User: The target is a glyoxalase-like domain-containing protein from Actinomycetes, perhaps one domain of it. The starting binder is a nanobody of 126 residues, numbered sequentially along the chain. What does the site look like, and how does the starting design sit on it?
Target: MDRTPGLGITFDCHDAQVVAAFWRHALGYVESPPPSGWADWASFLTDHDVPEEEWGDGATIRAASGDGPSISFLRVPEAKTIKNRVHLDVKVSGGRDVEQPLRESRILATEADLVAHGARRQGESRVDERLDHLIMEDPEGNEFCIV
Starting design: QVQLVESGGGLVQAGGSLRLSCAASGRGSSTYSMGWFRQAQGKEREFVATILWGGGRTYYTNSVKGRFTISRDDATNTVYLQMNSLKPEDTAIYYCAADQSEYNSFLYFYLSVDYWGQGTQVTVSS

Computed backbone of the complex, before any changes:
Amino acid sequence: MDRTPGLGITFDCHDAQVVAAFWRHALGYVESPPPSGWADWASFLTDHDVPEEEWGDGATIRAASGDGPSISFLRVPEAKTIKNRVHLDVKVSGGRDVEQPLRESRILATEADLVAHGARRQGESRVDERLDHLIMEDPEGNEFCIV
Amino acid sequence: QVQLVESGGGLVQAGGSLRLSCAASGRGSSTYSMGWFRQAQGKEREFVATILWGGGRTYYTNSVKGRFTISRDDATNTVYLQMNSLKPEDTAIYYCAADQSEYNSFLYFYLSVDYWGQGTQVTVSS
């Protein structure tokens, strides 16, 4: 096996379940399975005597194919106070080689879908008066782009 | 950075006992939740026990409850795993783990381990 390191992503959240559900939908990801030996996360947590009020302290999602970074979400008491210095791109347009009407159609359709699931538009970027990408916030204000 | 050094592993007959130690060094060691994972040959690493830094709450995987006890000596920044009534199924490399977050939560520890020790072998013969 190659020694290439893997990549994981972690979000600090006020509500780990809300942010996890949004990104699961946005990326077409699924909930990561619990460790072998448990059928679901509830049974894992019960067997470890974790109180139900703590079950929302974390979540993890992964690509259904297994390809791509896993993403974890952790509840923290600190609020977001400034712009994030890293953001994700949700890539849907097919790139700049795709005809502009089709690119724009894909971006706007994705925006409508994600807004229905708790995102909000913050801005847009245009090149030669044509839409290039959208600047968005997830349900907790984490910036991302639809490209 | 935090360094974790395990000791106390070895060979023991079934029904016997061992005490593992994990000494933590580095800044802020007393604010770390600490615990143990183990990995048997050919198997995935699995959670064994943790002691959270705030309030000292402890959690155990079901297969070790009543037999293993995790404890912590804040004066020496050392966590211990007392393993009694050992079974051949407990044979594994035991890894000390630490999470530098100050959050008092099992899931935060479980999903967010920051530091791992090198591991100590425990072998339980029948």
């Amino acid at each position: 096996m190659d020694r290439t390191p893997g990549l994981g992503i972690t979000f600090d959240c006020h509500d780990a379940q809300v942010v996890a559900a949004f990104w699961r939908h946005a990326l077409g990801y699924v909930e990561s399975p619990p460790p072998s030996g448990w059928a679901d996360w509830a049974s894992f947590l019960t067997d470890h005597d974790v109180p139900e009020e703590e079950w929302g302290d974390g979540a993890t999602i992964r690509a259904a194919s297994g390809d791509g970074p896993s993403i974890s979400f952790l509840r923290v008491p600190e609020a977001k106070t400034i712009k994030n210095r890293v953001h994700l791109d949700v890539k849907v347009s097919g790139g700049r080689d795709v005809e502009q009407p089709l690119r724009e159609s894909r971006i706007l359709a994705t925006e409508a879908d994600l807004v229905a699931h708790g995102a909000r538009r913050q801005g847009e970027s245009r090149v030669d008066e044509r839409l290039d990408h959208l600047i968005m916030e997830d349900p907790e204000g984490n910036e991302f782009c639809i490209v | 950075q935090v360094q974790l050094v395990e000791s106390g592993g070895g060979l023991v007959q079934a029904g016997g006992s061992l005490r593992l130690s994990c000494a933590a060094s580095g800044r802020g060691s007393s604010t770390y939740s600490m615990g143990w994972f183990r990995q048997a040959q050919g198997k995935e690493r699995e959670f064994v026990a943790t002691i959270l830094w705030g309030g000292g709450r402890t959690y155990y995987t079901n297969s070790v409850k009543g037999r293993f006890t995790i404890s912590r000596d804040d004066a020496t920044n050392t966590v211990y795993l007392q393993m009694n009534s050992l079974k051949p199924e407990d044979t594994a490399i035991y890894y000390c783990a630490a999470d530098q977050s100050e959050y008092n939560s099992f899931l935060y520890f479980y999903l967010s381990v920051d530091y791992w020790g090198q591991g100590t072998q425990v072998t339980v013969s029948s």

Advisor: The site mixes greasy and charged surface. The target's W41, F44, L45 and W55 offer aromatic and aliphatic area, with L74, V76 and P77 further along, while D49, E54, D57 and E78 make much of the rim acidic. On the binder, CDR3 does most of the work. F106 packs on F44, L45, H48 and V50; L107 on L45 and W55; Y110 on W41 and F44; L111 on G58 and L74. Y103 packs on V76 and P77 and hydrogen-bonds to E78, Y108 packs on L74 and V76, and S105 hydrogen-bonds to D57. From CDR2, R57 forms a salt bridge with E54 and Y59 packs on D49 and V50. In the framework, F47 and T61 meet H48, and K65 pairs with D49. All of this is computed: structures and verdicts alike come from modelling, and no binding has been measured.

User: Take that starting design as the template. What do Y to I at position 103 and F to T at position 106, made together, do?

Advisor: The predicted effect is strongly negative, and the template stands. Y103 loses its ring and hydroxyl, and F106 gives way to a small, partly polar side chain. The model no longer places the loop with any confidence, so there are no new contacts to read. Threonine probably fills the greasy patch around F44 and L45 poorly, but the share of each edit is unknown.

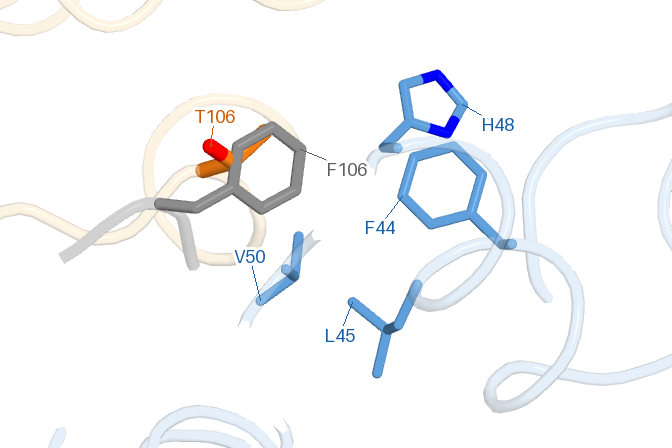
F to T at position 106, with the old side chain in gray, the new one in orange and the target's F44, L45, H48 and V50 in blue. These views use one predicted model apiece and draw its polar contacts as dashes; a bond that most other predictions lack is treated as absent in the text.

User: From the same template, what about F to H at position 106 with L to D at position 111?

Advisor: Strongly disfavored by the calculation; the template is unchanged. In the template, F106 and L111 both make nonpolar contacts, L111 with the target's G58 and L74. The edits bring in a polar ring and a negative charge, and the predicted pose becomes unreliable. Both swaps plausibly cost greasy contact, though the pair cannot be split.

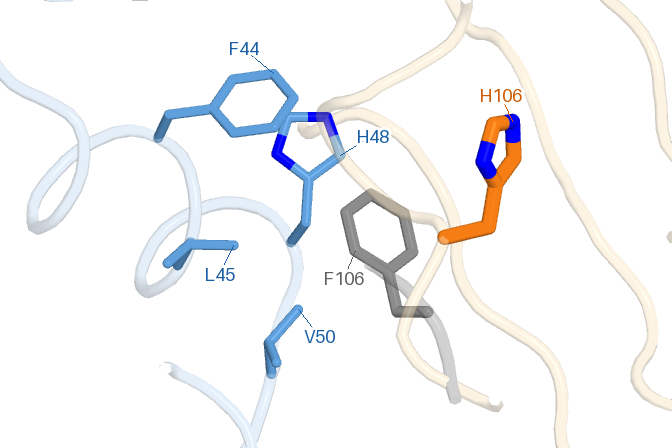
F to H at position 106, laid onto the earlier design's pose beside the target's F44, L45, H48 and V50.

User: Now L to Y at position 107 and Y to F at position 108?

Advisor: Again the predicted effect is strongly negative, so neither edit is kept. L107 sits on the target's L45 and W55, and Y108 on L74 and V76. The new side chains are still largely nonpolar, yet the model finds no dependable placement. Tyrosine's extra bulk at 107 may be the difficulty, but that is a guess while the two edits travel together.

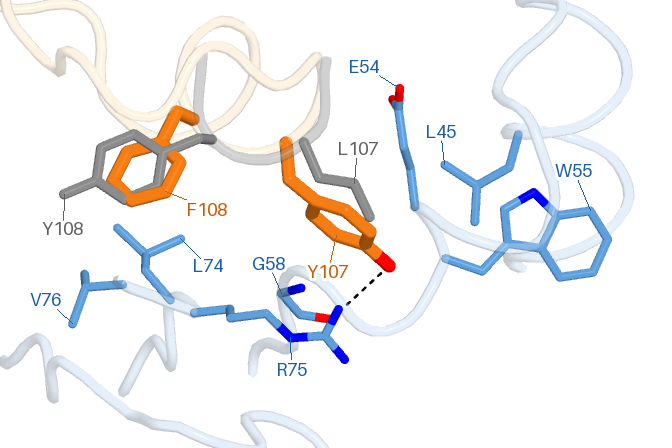
L to Y at position 107 and Y to F at position 108, near the target's L45, E54, W55, G58, L74, R75 and V76.

User: Next, Y to D at position 59 in CDR2, together with Y to K at position 110 in CDR3?

Advisor: This design is strongly disfavored by the calculation, and the template holds. Y59 packs on the target's D49 and V50, and Y110 on W41 and F44. With both rings gone, the pose is no longer trustworthy. An aspartate at 59 would also put negative charge near D49 and E54, a likely source of repulsion, but the lysine could matter just as much.

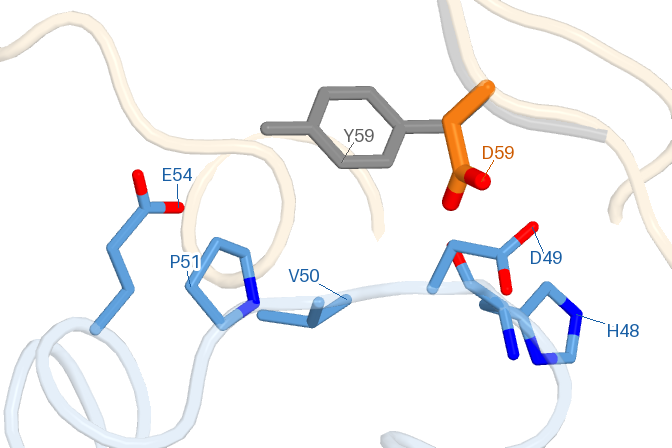
Y to D at position 59, laid onto the earlier design's pose near the target's H48, D49, V50, P51 and E54.

User: What if Y103 becomes G while S112, at the end of the same loop, becomes N?

Advisor: The predicted effect is negative, though less severely so, and the template stays. G103 gives up the packing on V76 and P77 and the hydrogen bond to E78, keeping only a faint touch on L74. N112 gains hydrogen bonds to T60 and S72, where S112 had little contact. The binder also shifts: Y59 now bonds to E54, but T61 loses H48. One reading is that the new polar contacts do not repay that shift; which edit drives it is open at this point.

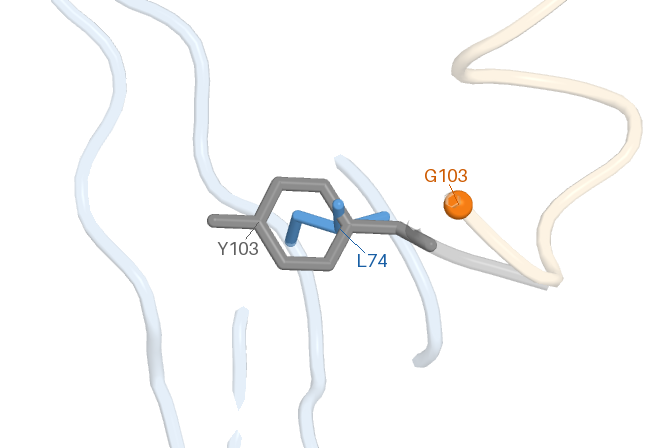
Y to G at position 103, with the old binder laid onto the new pose and the target's L74 shown.

User: And S to R at position 105 with F to H at position 106?

Advisor: Strongly negative, by prediction, and the template is kept. S105 hydrogen-bonds to the target's D57, and F106 fills the patch formed by F44, L45, H48 and V50. Arginine could in principle pair with D57 through its charge, but the model settles on no clear pose that would show it. Histidine's greater polarity is a plausible handicap at 106; the arginine's part is unresolved.

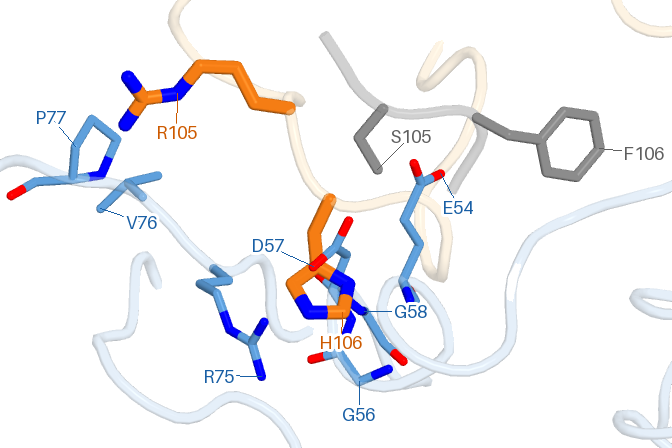
S to R at position 105 and F to H at position 106, laid onto the earlier design's pose near the target's E54, G56, D57, G58, R75, V76 and P77.

User: A single edit, then: Y to P at position 108?

Advisor: The calculation disfavors it strongly, so Y108 remains in the template. That tyrosine packs on the target's L74 and V76. Proline removes the aromatic ring and also stiffens the backbone, and the predicted placement falls apart. Either change could be responsible, and this design alone cannot say which.

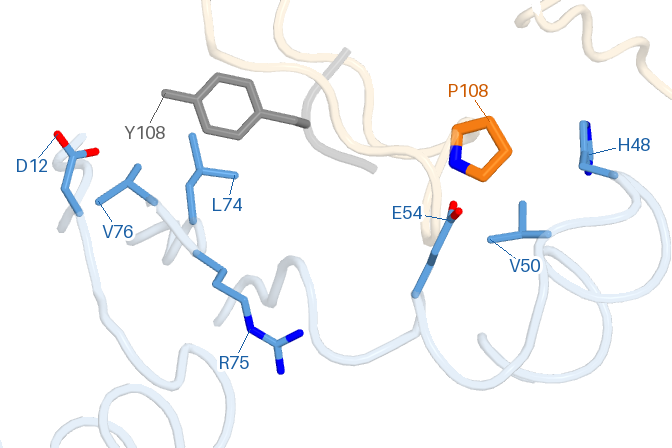
Y to P at position 108, laid onto the earlier design's pose near the target's D12, H48, V50, E54, L74, R75 and V76.

User: Does F to M at position 106, on its own, behave differently from the earlier edits there?

Advisor: No, the predicted effect is strongly negative here too, and F106 stays. This time the contacts can be read: M106 still packs on the target's F44, H48 and V50 but loses L45, while L107 gains G58. Methionine is greasy and fairly large, so being nonpolar seems not to be enough. The flat aromatic ring probably matters, although one lost contact hardly accounts for so large a drop.

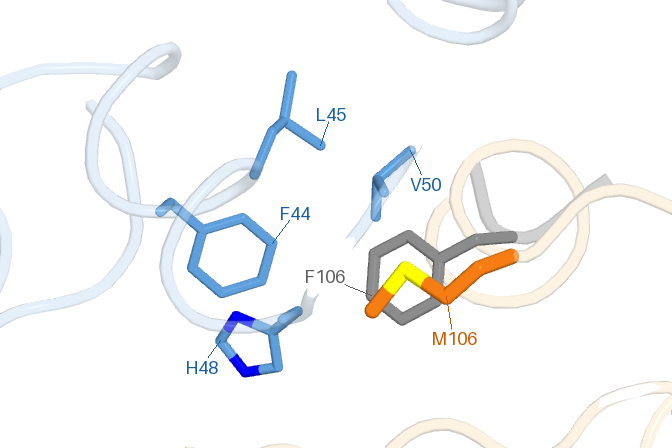
F to M at position 106, with the target's F44, L45, H48 and V50.

User: What about Y to T at position 110, alone?

Advisor: Strongly disfavored by the calculation; the template does not move. Y110 packs on the target's W41 and F44, two aromatic residues. Threonine is smaller and has no ring, and the modelled pose loses its certainty. The likely reason is that too little is left to cover that aromatic surface.

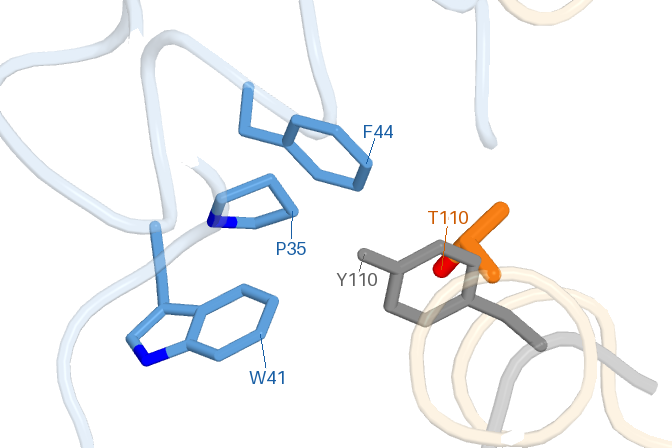
Y to T at position 110, beside the target's P35, W41 and F44.

User: Try Y to G at position 103 again, this time leaving S112 alone.

Advisor: The predicted effect is positive, and Y103G is carried into the template. G103 has no steady contact, so the packing on V76 and P77 and the bond to E78 are gone, as is S105's bond to D57. In return, Y59 hydrogen-bonds to E54, L107 reaches G58 and Y110 reaches P35. Perhaps a small residue at 103 lets its neighbors settle better. The comparison also points to S112N as the harmful part of the earlier pair, at least alongside G103.

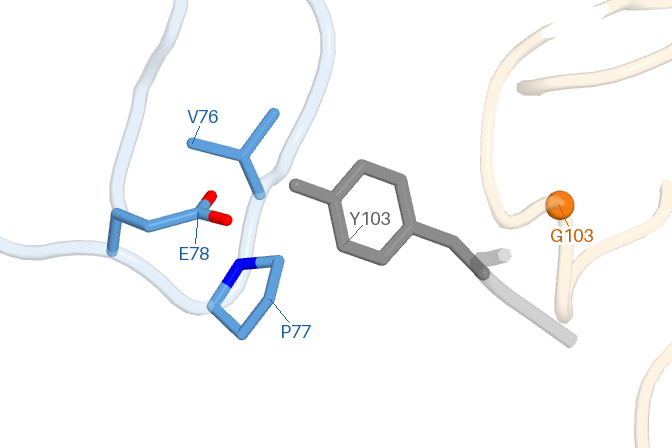
Y to G at position 103, near the target's V76, P77 and E78.

User: With G103 in the template, what does G to D at position 55 in CDR2 do?

Advisor: Next to nothing: the predicted effect is about neutral, and the template is left as it is. Neither G55 nor D55 makes a steady contact with the target. A residue that stays clear of the surface would be expected to have little influence.

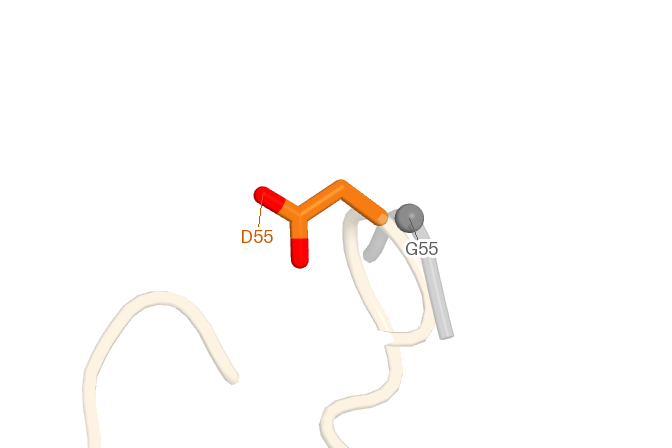
G to D at position 55, where no target residue is close enough to be drawn.

User: And L to F at position 107 paired with Y to A at position 110?

Advisor: Strongly negative in the prediction, so both original residues stay. In this template L107 packs on the target's L45, W55, D57 and G58, and Y110 on P35, W41 and F44. The pair leaves no pose the model trusts. Alanine strips away the ring at 110, and the earlier threonine result makes that a likely cause; whether phenylalanine at 107 also hurts cannot be told.

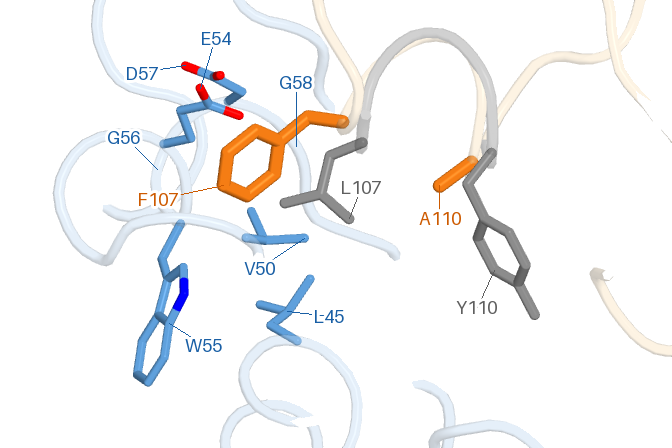
L to F at position 107 and Y to A at position 110, laid onto the earlier design's pose near the target's L45, V50, E54, W55, G56, D57 and G58.

User: Position 108 again, now Y to S?

Advisor: The calculation neither favors nor disfavors it, and the template keeps Y108. The tyrosine's packing on the target's L74 shrinks to a slight touch, while the binder's E102 now packs on V76 and E78. So the ring at 108 looks dispensable in this template, which suggests that proline's trouble there came more from its stiff backbone than from the missing ring.

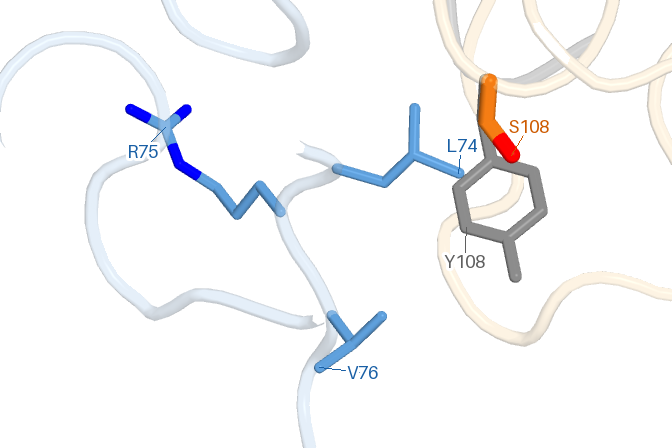
Y to S at position 108, near the target's L74, R75 and V76.

User: Combine that Y to S at position 108 with E to S at position 102.

Advisor: The predicted effect is positive, and both edits enter the template. S102 packs on the target's P77 and hydrogen-bonds to E78, where E102 had no steady contact; T61's packing on H48 and E44's bond to S36 are lost. Since Y108S alone was neutral, the gain appears to depend on E102S, at least with S108 present. Removing a negative charge near the acidic E78 is a sensible explanation.

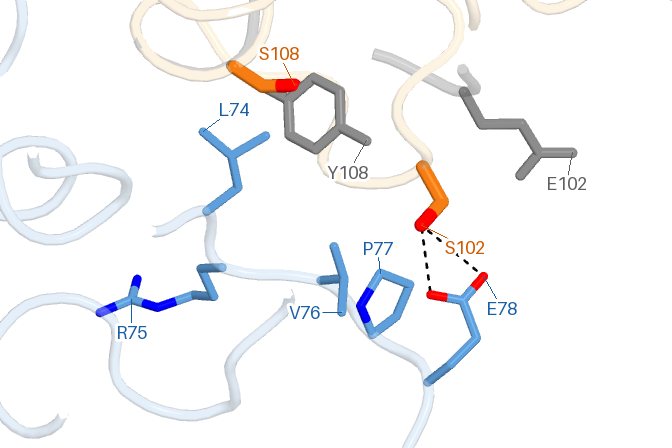
E to S at position 102 and Y to S at position 108, near the target's L74, R75, V76, P77 and E78.

User: From this newer template, Y to N at position 59?

Advisor: About neutral by prediction, so Y59 stays. The tyrosine packs on the target's V50 and hydrogen-bonds to E54; N59 instead hydrogen-bonds to the backbone of H48. One polar contact seems to stand in for the others, so an aromatic ring does not look essential here.

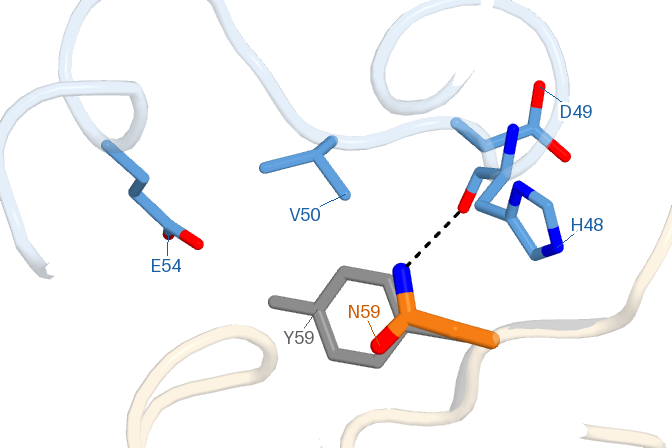
Y to N at position 59, near the target's H48, D49, V50 and E54.

User: G to S at position 103, with L to M at position 111?

Advisor: Disfavored by the calculation, plainly though not drastically, and the template is unchanged. On paper the contacts grow: S103 packs on the target's V76, and M111 keeps G58, A59 and L74 while adding W41. The contacts therefore do not explain the loss, and the two edits cannot be separated.

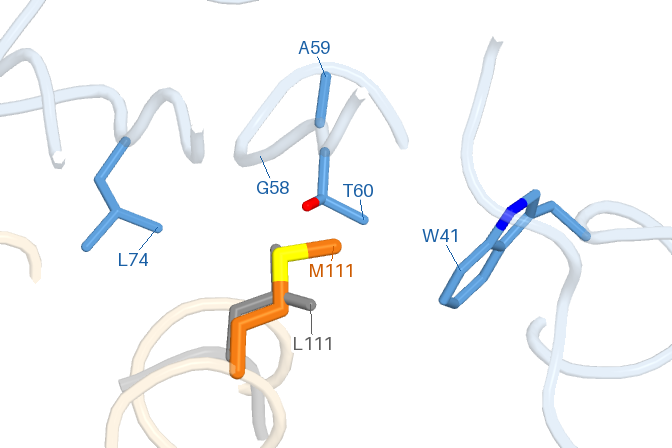
L to M at position 111, near the target's W41, G58, A59, T60 and L74.

User: What about R to K at position 57 in CDR2?

Advisor: The predicted effect is roughly neutral, and R57 is retained. K57 keeps the salt bridge with the target's E54, E44 regains its hydrogen bond to S36, and L111 also packs on T60. Lysine carries the same positive charge, which fits the unchanged result.

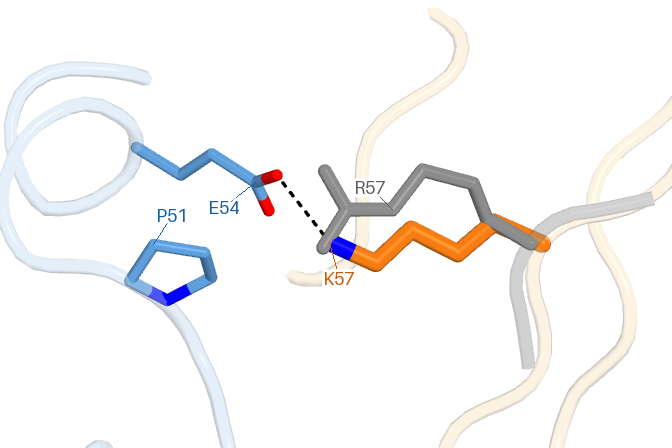
R to K at position 57, near the target's P51 and E54.

User: And R to V at position 57, which removes the charge altogether?

Advisor: Still about neutral, so the template again keeps R57. V57 has no steady contact and the salt bridge to E54 disappears, while Y59 gains packing on D49. The charge pair seems to add little to predicted binding, perhaps because it lies at the edge of a mostly greasy interface.

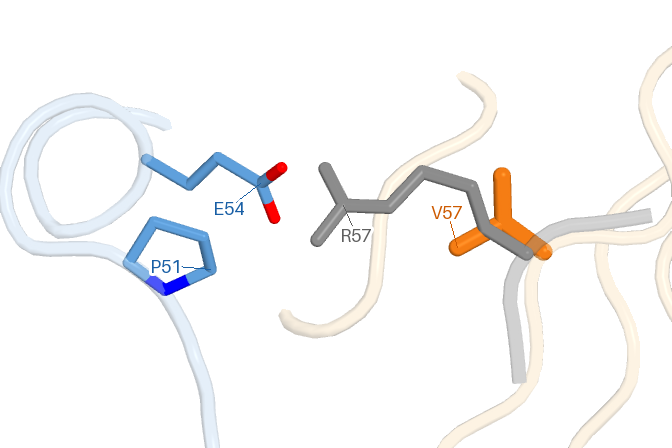
R to V at position 57, near the target's P51 and E54.

User: Which design stands as the overall best, and what does this target want from a binder?

Advisor: The best is the starting design with E102S, Y103G and Y108S, predicted to be far better than the start.
Best design: QVQLVESGGGLVQAGGSLRLSCAASGRGSSTYSMGWFRQAQGKEREFVATILWGGGRTYYTNSVKGRFTISRDDATNTVYLQMNSLKPEDTAIYYCAADQSSGNSFLSFYLSVDYWGQGTQVTVSS

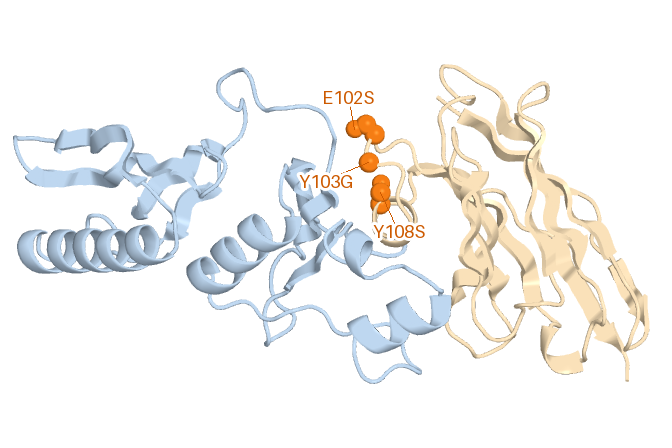
The whole complex, with the target in pale blue, the binder in pale orange and the side chains that differ from the start as orange spheres.

Advisor: The predictions favor a greasy, well-fitted CDR3 core. Position 106 wants phenylalanine, against the target's F44, L45, H48 and V50: methionine alone fares far worse, and threonine and histidine do badly in company. Position 110 wants tyrosine against P35, W41 and F44; threonine alone is strongly disfavored, and the designs with lysine or alanine fail too. Leucine is the safest choice at 107 and 111, but its rivals there were only tried in pairs, so that advice is softer.

Near V76, P77 and E78, small residues do better. Glycine at 103 beats tyrosine, and serine at 102 is favored over glutamate when 108 is also serine, consistent with keeping negative charge away from E78. Position 108 accepts serine but not proline. S112 is best left alone, since asparagine appears harmful beside G103.

CDR2 is more forgiving. Asparagine does as well as tyrosine at 59, position 57 tolerates lysine or valine, and aspartate at 55 changes little. Aspartate at 59 remains a doubtful choice near D49 and E54, although it was only tried alongside a change at 110. Overall, the predictions favor protecting the aromatic and leucine core first, keeping the loop's edge small and free of negative charge, and not expecting an extra polar contact to make up for a disturbed fit.